Interviewer: An arginine near the target's C-terminus marks this site on 7,8-dihydroneopterin aldolase from Pseudomonadota.

The target is: MKGVVTIKGLEPETVIGCYDWEREIKQRLVIDLAMTTDFSAAAKSDDLPDALDYAAISEHVIAFVEGTNFQLLEALSAAIATEIFQNWPVFQLRIDIDKPGAVKTASSVGVSLTVDRADVL

The starting nanobody is: ELQLVESGGGLVQAGGSLTVSCAASGFTLSGSTTGWSRQAPGKERELVAAIYGPDIIDYADTVKGRFTISRDNAKNTLYLQMNSLKPEDTAMYYCAKVEVTPSGLEPYWGQGTQVTVSG

A model of the two together, with the target as the first chain:
């Protein structure tokens, strides 16, 4: 039984962007994750250790992103996907990263990555 | 600097066994997504096996139950144990790691080692 675990609104601050001024400041990002995983054990047992640990994932992703300094949101999203696939049994991942206020006339701009674990090699 | 060097390929009879190895340098296998792909002449490359994390391993359906991927972190070496080999398994076998690039996730390949299954 496959299902999707979602985490919405992670707000790390990190160095991101290509401009010289961006290399010197931290910017707030808004990150949503949708993680396809096997629900069977958790659905049967109703036991926390059988569920995908979204609290641990949230903590890890925040810490990881805050330690990075990518120029491109595309590269950052790919790096987050690698971190998740390496540490949790996630088969498919959707990552949305928004950069609020980056374009004056838009509330935010961002990227969206959908990737299957089986397709990364 | 960064290198993946495959070895252990060769000629083997159908039903036989072979282990191929991949010595990694310039990065640590335990912190990387790594695996094996293969390409037969005139065919597209296909994933054989991948290690994403210590307990997170995938195999192609065509090799499940016959092949085992493993790594030795002390030697920084990736292995593929191939049992019950078939002529269809004849291919160039490539070691790979995932690279994060500006365009996304891309594999970095070794030069490959040839496995030929006769009979």
């Amino acid at each position: 039984m496959k299902g999707v675990v979602t985490i919405k609104g992670l707000e790390p601050e990190t160095v991101i962007g290509c401009y010289d001024w961006e290399r010197e400041i931290k910017q707030r990002l808004v990150i949503d994750l949708a993680m396809t995983t096997d629900f069977s054990a958790a659905a049967k047992s109703d036991d926390l250790p059988d569920a995908l640990d979204y609290a641990a994932i949230s903590e890890h992703v925040i810490a990881f992103v805050e330690g990075t300094n990518f120029q491109l949101l595309e590269a950052l999203s790919a790096a987050i996907a690698t971190e998740i696939f390496q540490n949790w049994p996630v088969f498919q991942l959707r990552i949305d990263i928004d950069k609020p206020g980056a374009v004056k006339t838009a509330s935010s701009v961002g990227v969206s990555l959908t990737v299957d674990r089986a397709d990364v090699l | 600097e960064l290198q993946l060097v495959e070895s252990g390929g060769g000629l083997v009879q159908a039903g036989g066994s072979l282990t191929v190895s991949c010595a990694a340098s310039g990065f640590t296998l335990s912190g990387s997504t790594t695996g094996w792909s293969r390409q037969a002449p005139g065919k597209e490359r296909e994933l054989v096996a991948a290690i994403y994390g210590p307990d997170i391993i995938d195999y192609a359906d065509t090799v499940k139950g016959r092949f085992t991927i493993s790594r030795d972190n002390a030697k920084n070496t990736l292995y593929l144990q191939m049992n019950s080999l078939k002529p269809e398994d004849t291919a160039m076998y490539y070691c790979a790691k995932v690279e994060v690039t500006p365009s996304g996730l891309e594999p970095y390949w070794g030069q490959g080692t040839q496995v030929t299954v006769s009979g």

How do they meet?

Designer: All structures and binding outcomes here are computed predictions, not assay results. Numbering is sequential, not by antibody convention. The binder's CDR2 surrounds that arginine, target R117, while CDR1 reaches target Q86. CDR3 covers target A78, A79 and V120, and joins the framework around target L121.

Interviewer: Binder I56 lies against target N87, W88 and R117, P102 grazes target L72, and L105 meets target A78 and V120. Do I56D, P102T and L105I leave predicted binding better or worse?

Designer: Far worse. D56 forms a salt bridge with target R117 but loses the isoleucine's packing, and binder T33 loses its hydrogen bond to target Q86. The added charge apparently cannot compensate.

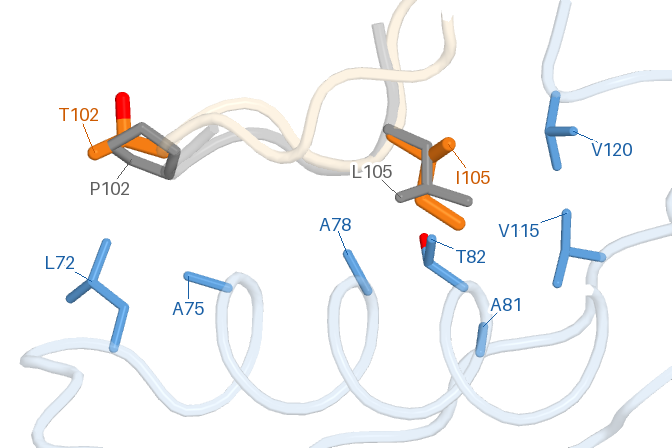
L105I and P102T near target L72, A78 and V120, with old side chains gray, new ones orange and target residues blue. Dashes in these pictures mark polar contacts in a single prediction; the text counts only contacts that most of the models share.

Interviewer: Binder S30 has no steady partner, and V98 rests on target V120 and L121. Do S30N and V98T, with I56L, favour binding?

Designer: They disfavour it, as modelled. T98 hydrogen-bonds to target V120's backbone but leaves L121, and L56 trades target R117 for Q86. Lost packing may be responsible.

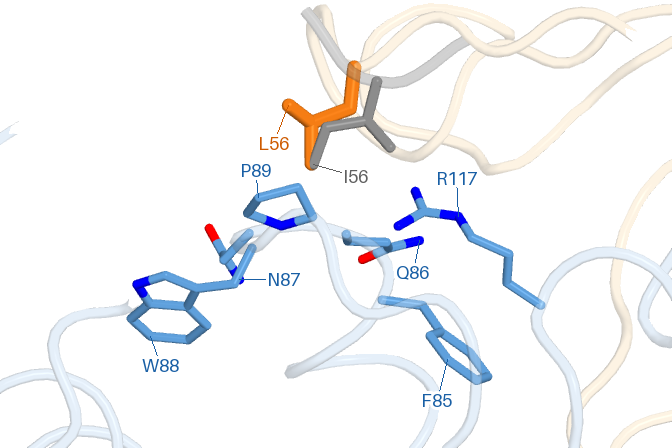
I56L near target Q86, N87, W88 and R117.

Interviewer: Binder P54 skims target Q86. Which direction does binding move with P54N, I56T and L105Y?

Designer: Steeply downward in the prediction. No reliable pose emerges, so contacts cannot explain it.

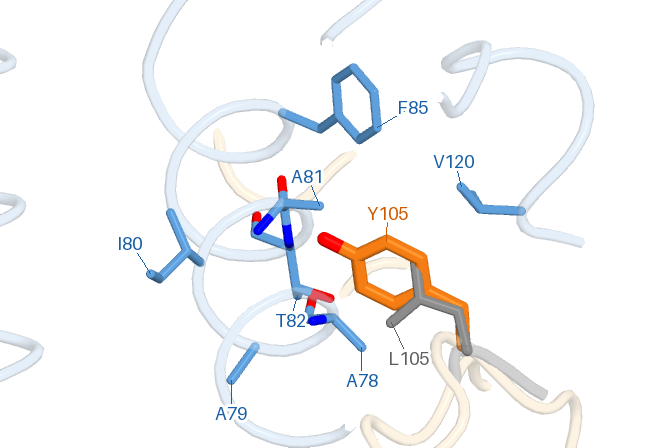
L105Y, overlaid on the earlier pose, near target A78, A79 and T82.

Interviewer: Binder V100 covers target A78 and A79, and T101 brushes target A75. Should we expect improvement from I56L, V100F and T101Y?

Designer: No, expect a large decline, with placement uncertain. The added rings might crowd the target helix.

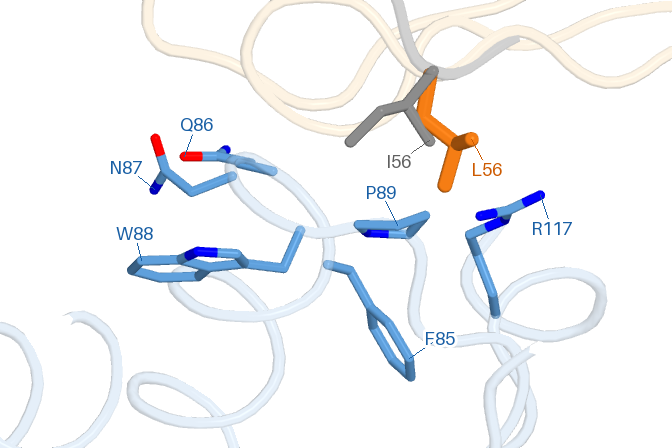
I56L, overlaid on the earlier pose, near target W88 and R117.

Interviewer: Binder G53 grazes target Q86. Is a candidate with G53N, I56V and P102D better or worse?

Designer: Far worse in the model, with no dependable pose. Every candidate replacing I56 so far declines, though none changes it alone.

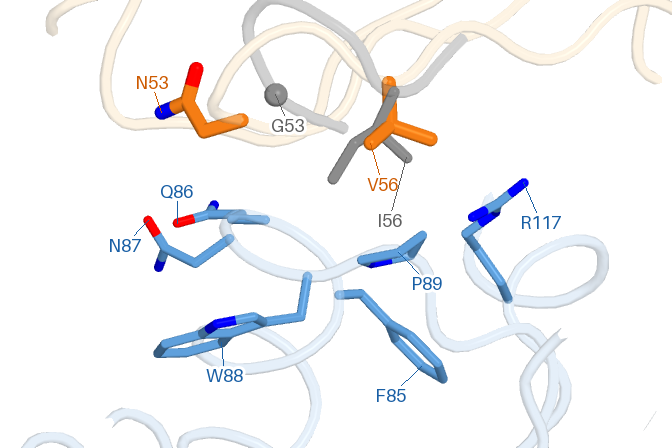
I56V and G53N, overlaid on the earlier pose, near target Q86 and W88.

Interviewer: Binder G31 also skims target Q86. Do G31N, P102G and L105I favour binding or disfavour it?

Designer: Neither, the prediction suggests, so the parent sequence stays. I105 keeps leucine's contacts with target A78 and V120, and the other positions remain peripheral, which probably explains the tolerance.

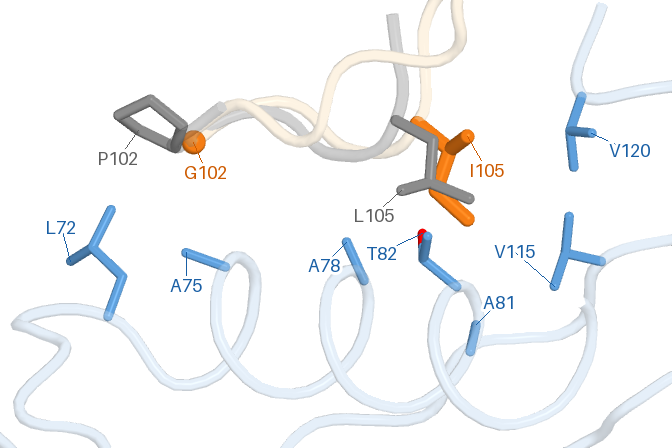
L105I and P102G near target L72, A78 and V120.

Interviewer: Binder S32, like G31 and P54, only just reaches target Q86. Where does binding move with G31A, S32A and P54M?

Designer: Sharply downward, as computed, without a settled pose. Such light contacts don't explain that; altered loop shape might.

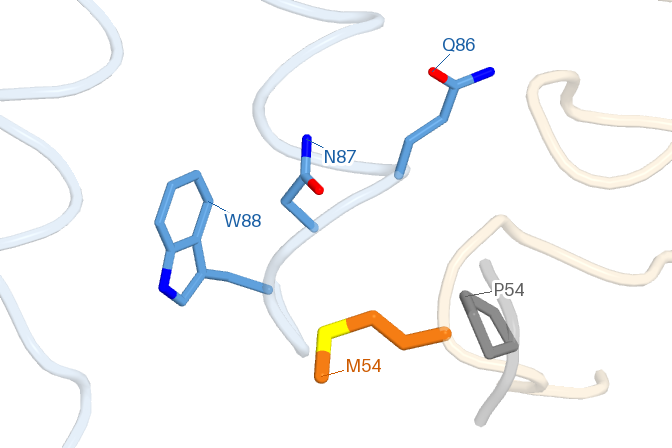
P54M near target Q86, N87 and W88.

Interviewer: Binder T33 hydrogen-bonds to target Q86 and touches target L121, which binder K97 grazes. Should G31L, T33H and K97I help?

Designer: No, expect a steep decline. The pose is unresolved, but histidine may fit poorly where the small threonine sits.

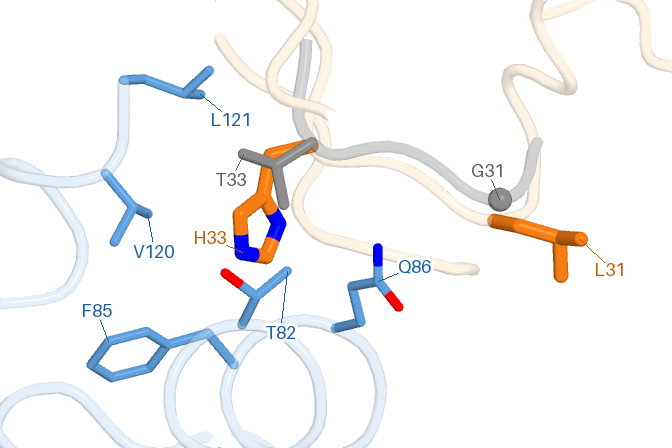
T33H and G31L near target Q86 and L121.

Interviewer: Binder Y52 leans on target R117 and V120, hydrogen-bonding to the arginine's backbone, while G104 brushes target A78. Better or worse with G31F, Y52F and G104Y?

Designer: Predicted far worse, with no trustworthy pose. Losing Y52's hydroxyl could matter, as could replacing glycines with rings.

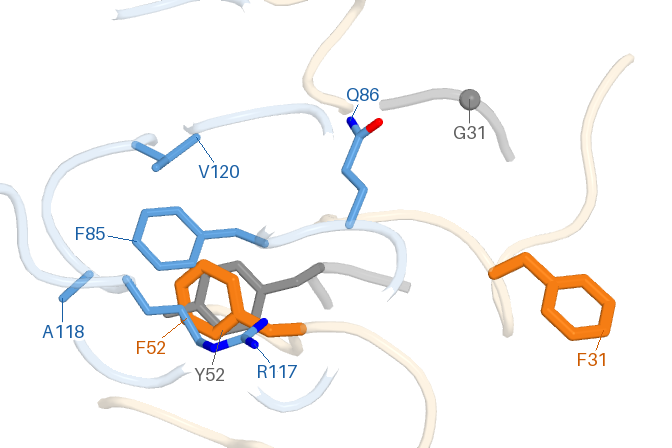
Y52F and G31F near target Q86 and R117.

Interviewer: Binder D58 forms a salt bridge with target R117. Do D58N, P102S and G104K favour binding?

Designer: They strongly disfavour it in the model, which cannot place the binder reliably. Asparagine keeps aspartate's size without its charge, a plausible cause.

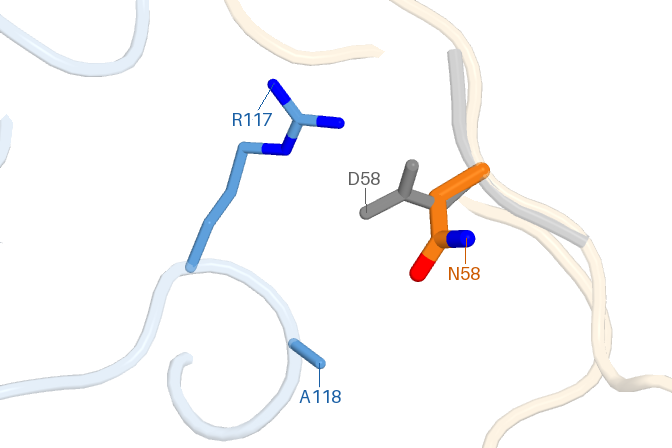
D58N, overlaid on the earlier pose, near target R117 and A118.

Interviewer: Which way does binding move with D58A alone, at that same salt bridge?

Designer: Far downward, as predicted, and no clear pose remains. This substitution isolates D58, suggesting that its pairing with target R117 anchors the binder.

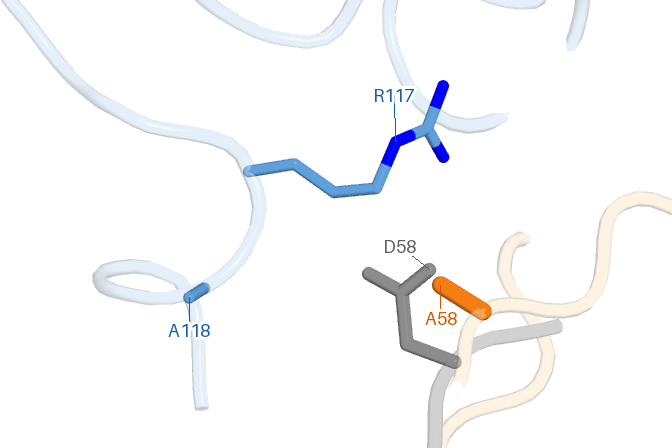
D58A near target R117 and A118.

Interviewer: Binder G35 lightly contacts target L121. Should we expect improvement from S32T, G35I and Y52W?

Designer: No, expect a large drop. Each adds bulk, so crowding is possible, but there is no firm pose to check.

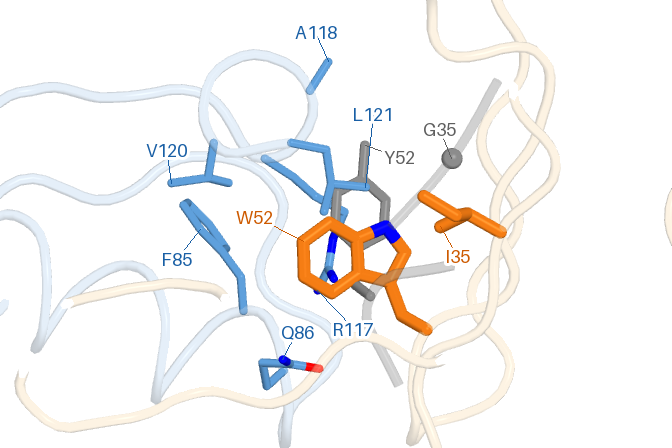
Y52W and G35I near target R117, V120 and L121.

Interviewer: Binder T34 grazes target L121, G104 brushes target A78, and P107 has no steady contact. Do T34S, G104S and P107R leave binding better or worse?

Designer: Better, by prediction, and this becomes the parent sequence. R107 hydrogen-bonds to target V120's backbone, while both serines stay marginal. Binder V100 shifts from target A78 onto F64 and T82. Arginine's reach may explain the gain, though no candidate isolates it.

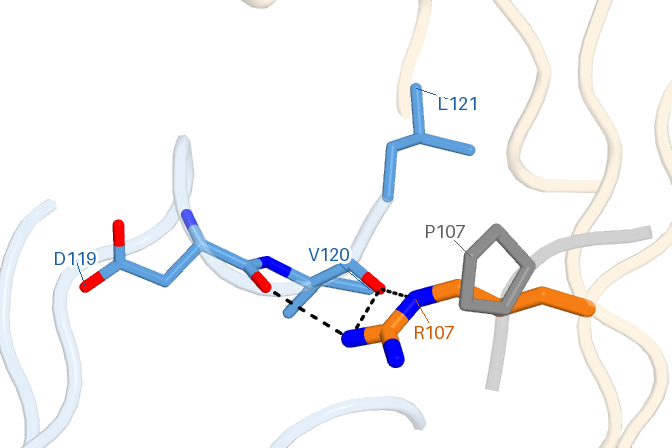
P107R near target D119, V120 and L121, with the old binder overlaid on the new pose.

Interviewer: Binder L105 now rests on target A78 and T82. Does L105Y favour binding or disfavour it?

Designer: It favours it in the model and is carried forward. Y105 covers target A78 and A79, whose small side chains probably leave room for a flat ring. The earlier decline involving L105Y may therefore reflect its companion substitutions or the different parent sequence.

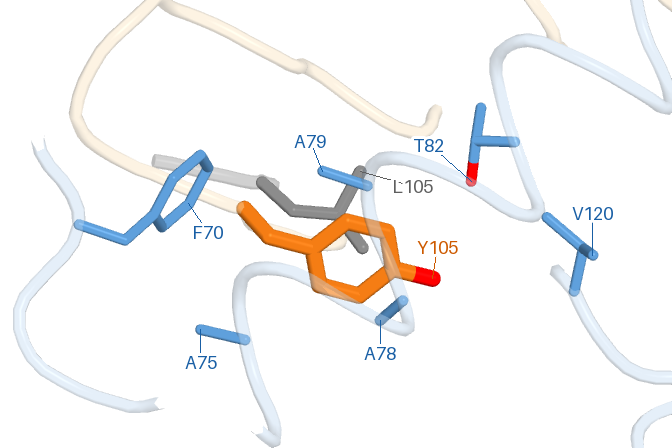
L105Y near target A78, A79 and T82.

Interviewer: Binder V100 sits against target F64 and T82, while P54 and K97 still skim target Q86 and L121, respectively. Which direction with P54E, K97I and V100I?

Designer: Upward, as computed, and all three join the parent sequence. I100 adds target A79, and binder Y105 gains a hydrogen bond to target T82. E54 and I97 remain peripheral, so fuller packing by I100 is a plausible but unproven cause.

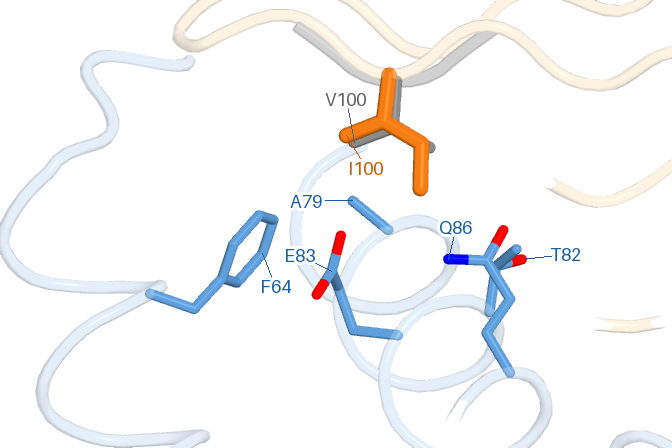
V100I near target F64, A79 and T82.

Interviewer: Binder S103 grazes target N69 and F70, while I100 and Y105 share target A79 and T82. Should I100F, S103K and Y105L improve things?

Designer: No, expect a large decline. F100 trades target A79 for E83, K103 meets target N69, and L105 keeps only target A78, losing the hydrogen bond. A poorer fit along that helix seems likely.

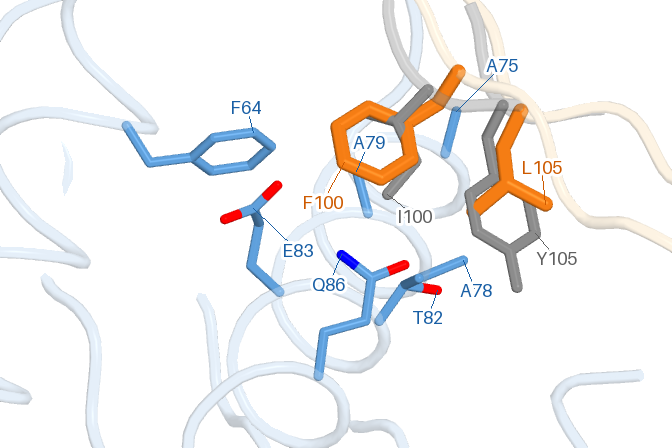
I100F and Y105L near target F64, A78, A79 and T82.

Interviewer: Which candidate is best overall?

Designer: The one carrying T34S, P54E, K97I, V100I, G104S, L105Y and P107R. It is predicted to bind far better than the start, with a confidently modelled interface.

Its sequence is: ELQLVESGGGLVQAGGSLTVSCAASGFTLSGSTSGWSRQAPGKERELVAAIYGEDIIDYADTVKGRFTISRDNAKNTLYLQMNSLKPEDTAMYYCAIVEITPSSYERYWGQGTQVTVSG

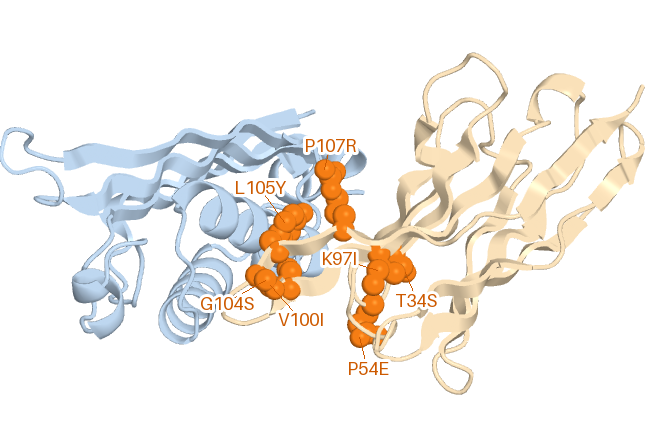
The final complex, with the target pale blue, the binder pale orange and side chains differing from the start as orange spheres.

Interviewer: What does this target want from a binder?

Designer: Around target R117, the predictions favour an acidic side chain at binder position 58, accompanied by Y52's backbone hydrogen bond and I56's packing, which extends to target W88. A small polar T33 suits target Q86. At the target's tail, binder R107 reaches V120's backbone and joins binder L47 against L121.

Across target F64, A78, A79 and T82, they favour a branched hydrophobic residue at binder position 100 and tyrosine at 105, offering both a ring and a hydroxyl.

They argue against removing D58's charge or Y105's ring, replacing I56, or adding bulky rings at binder positions 33 and 100. Only D58 and Y105 have support from single substitutions; the rest is inferred from contacts and combined changes.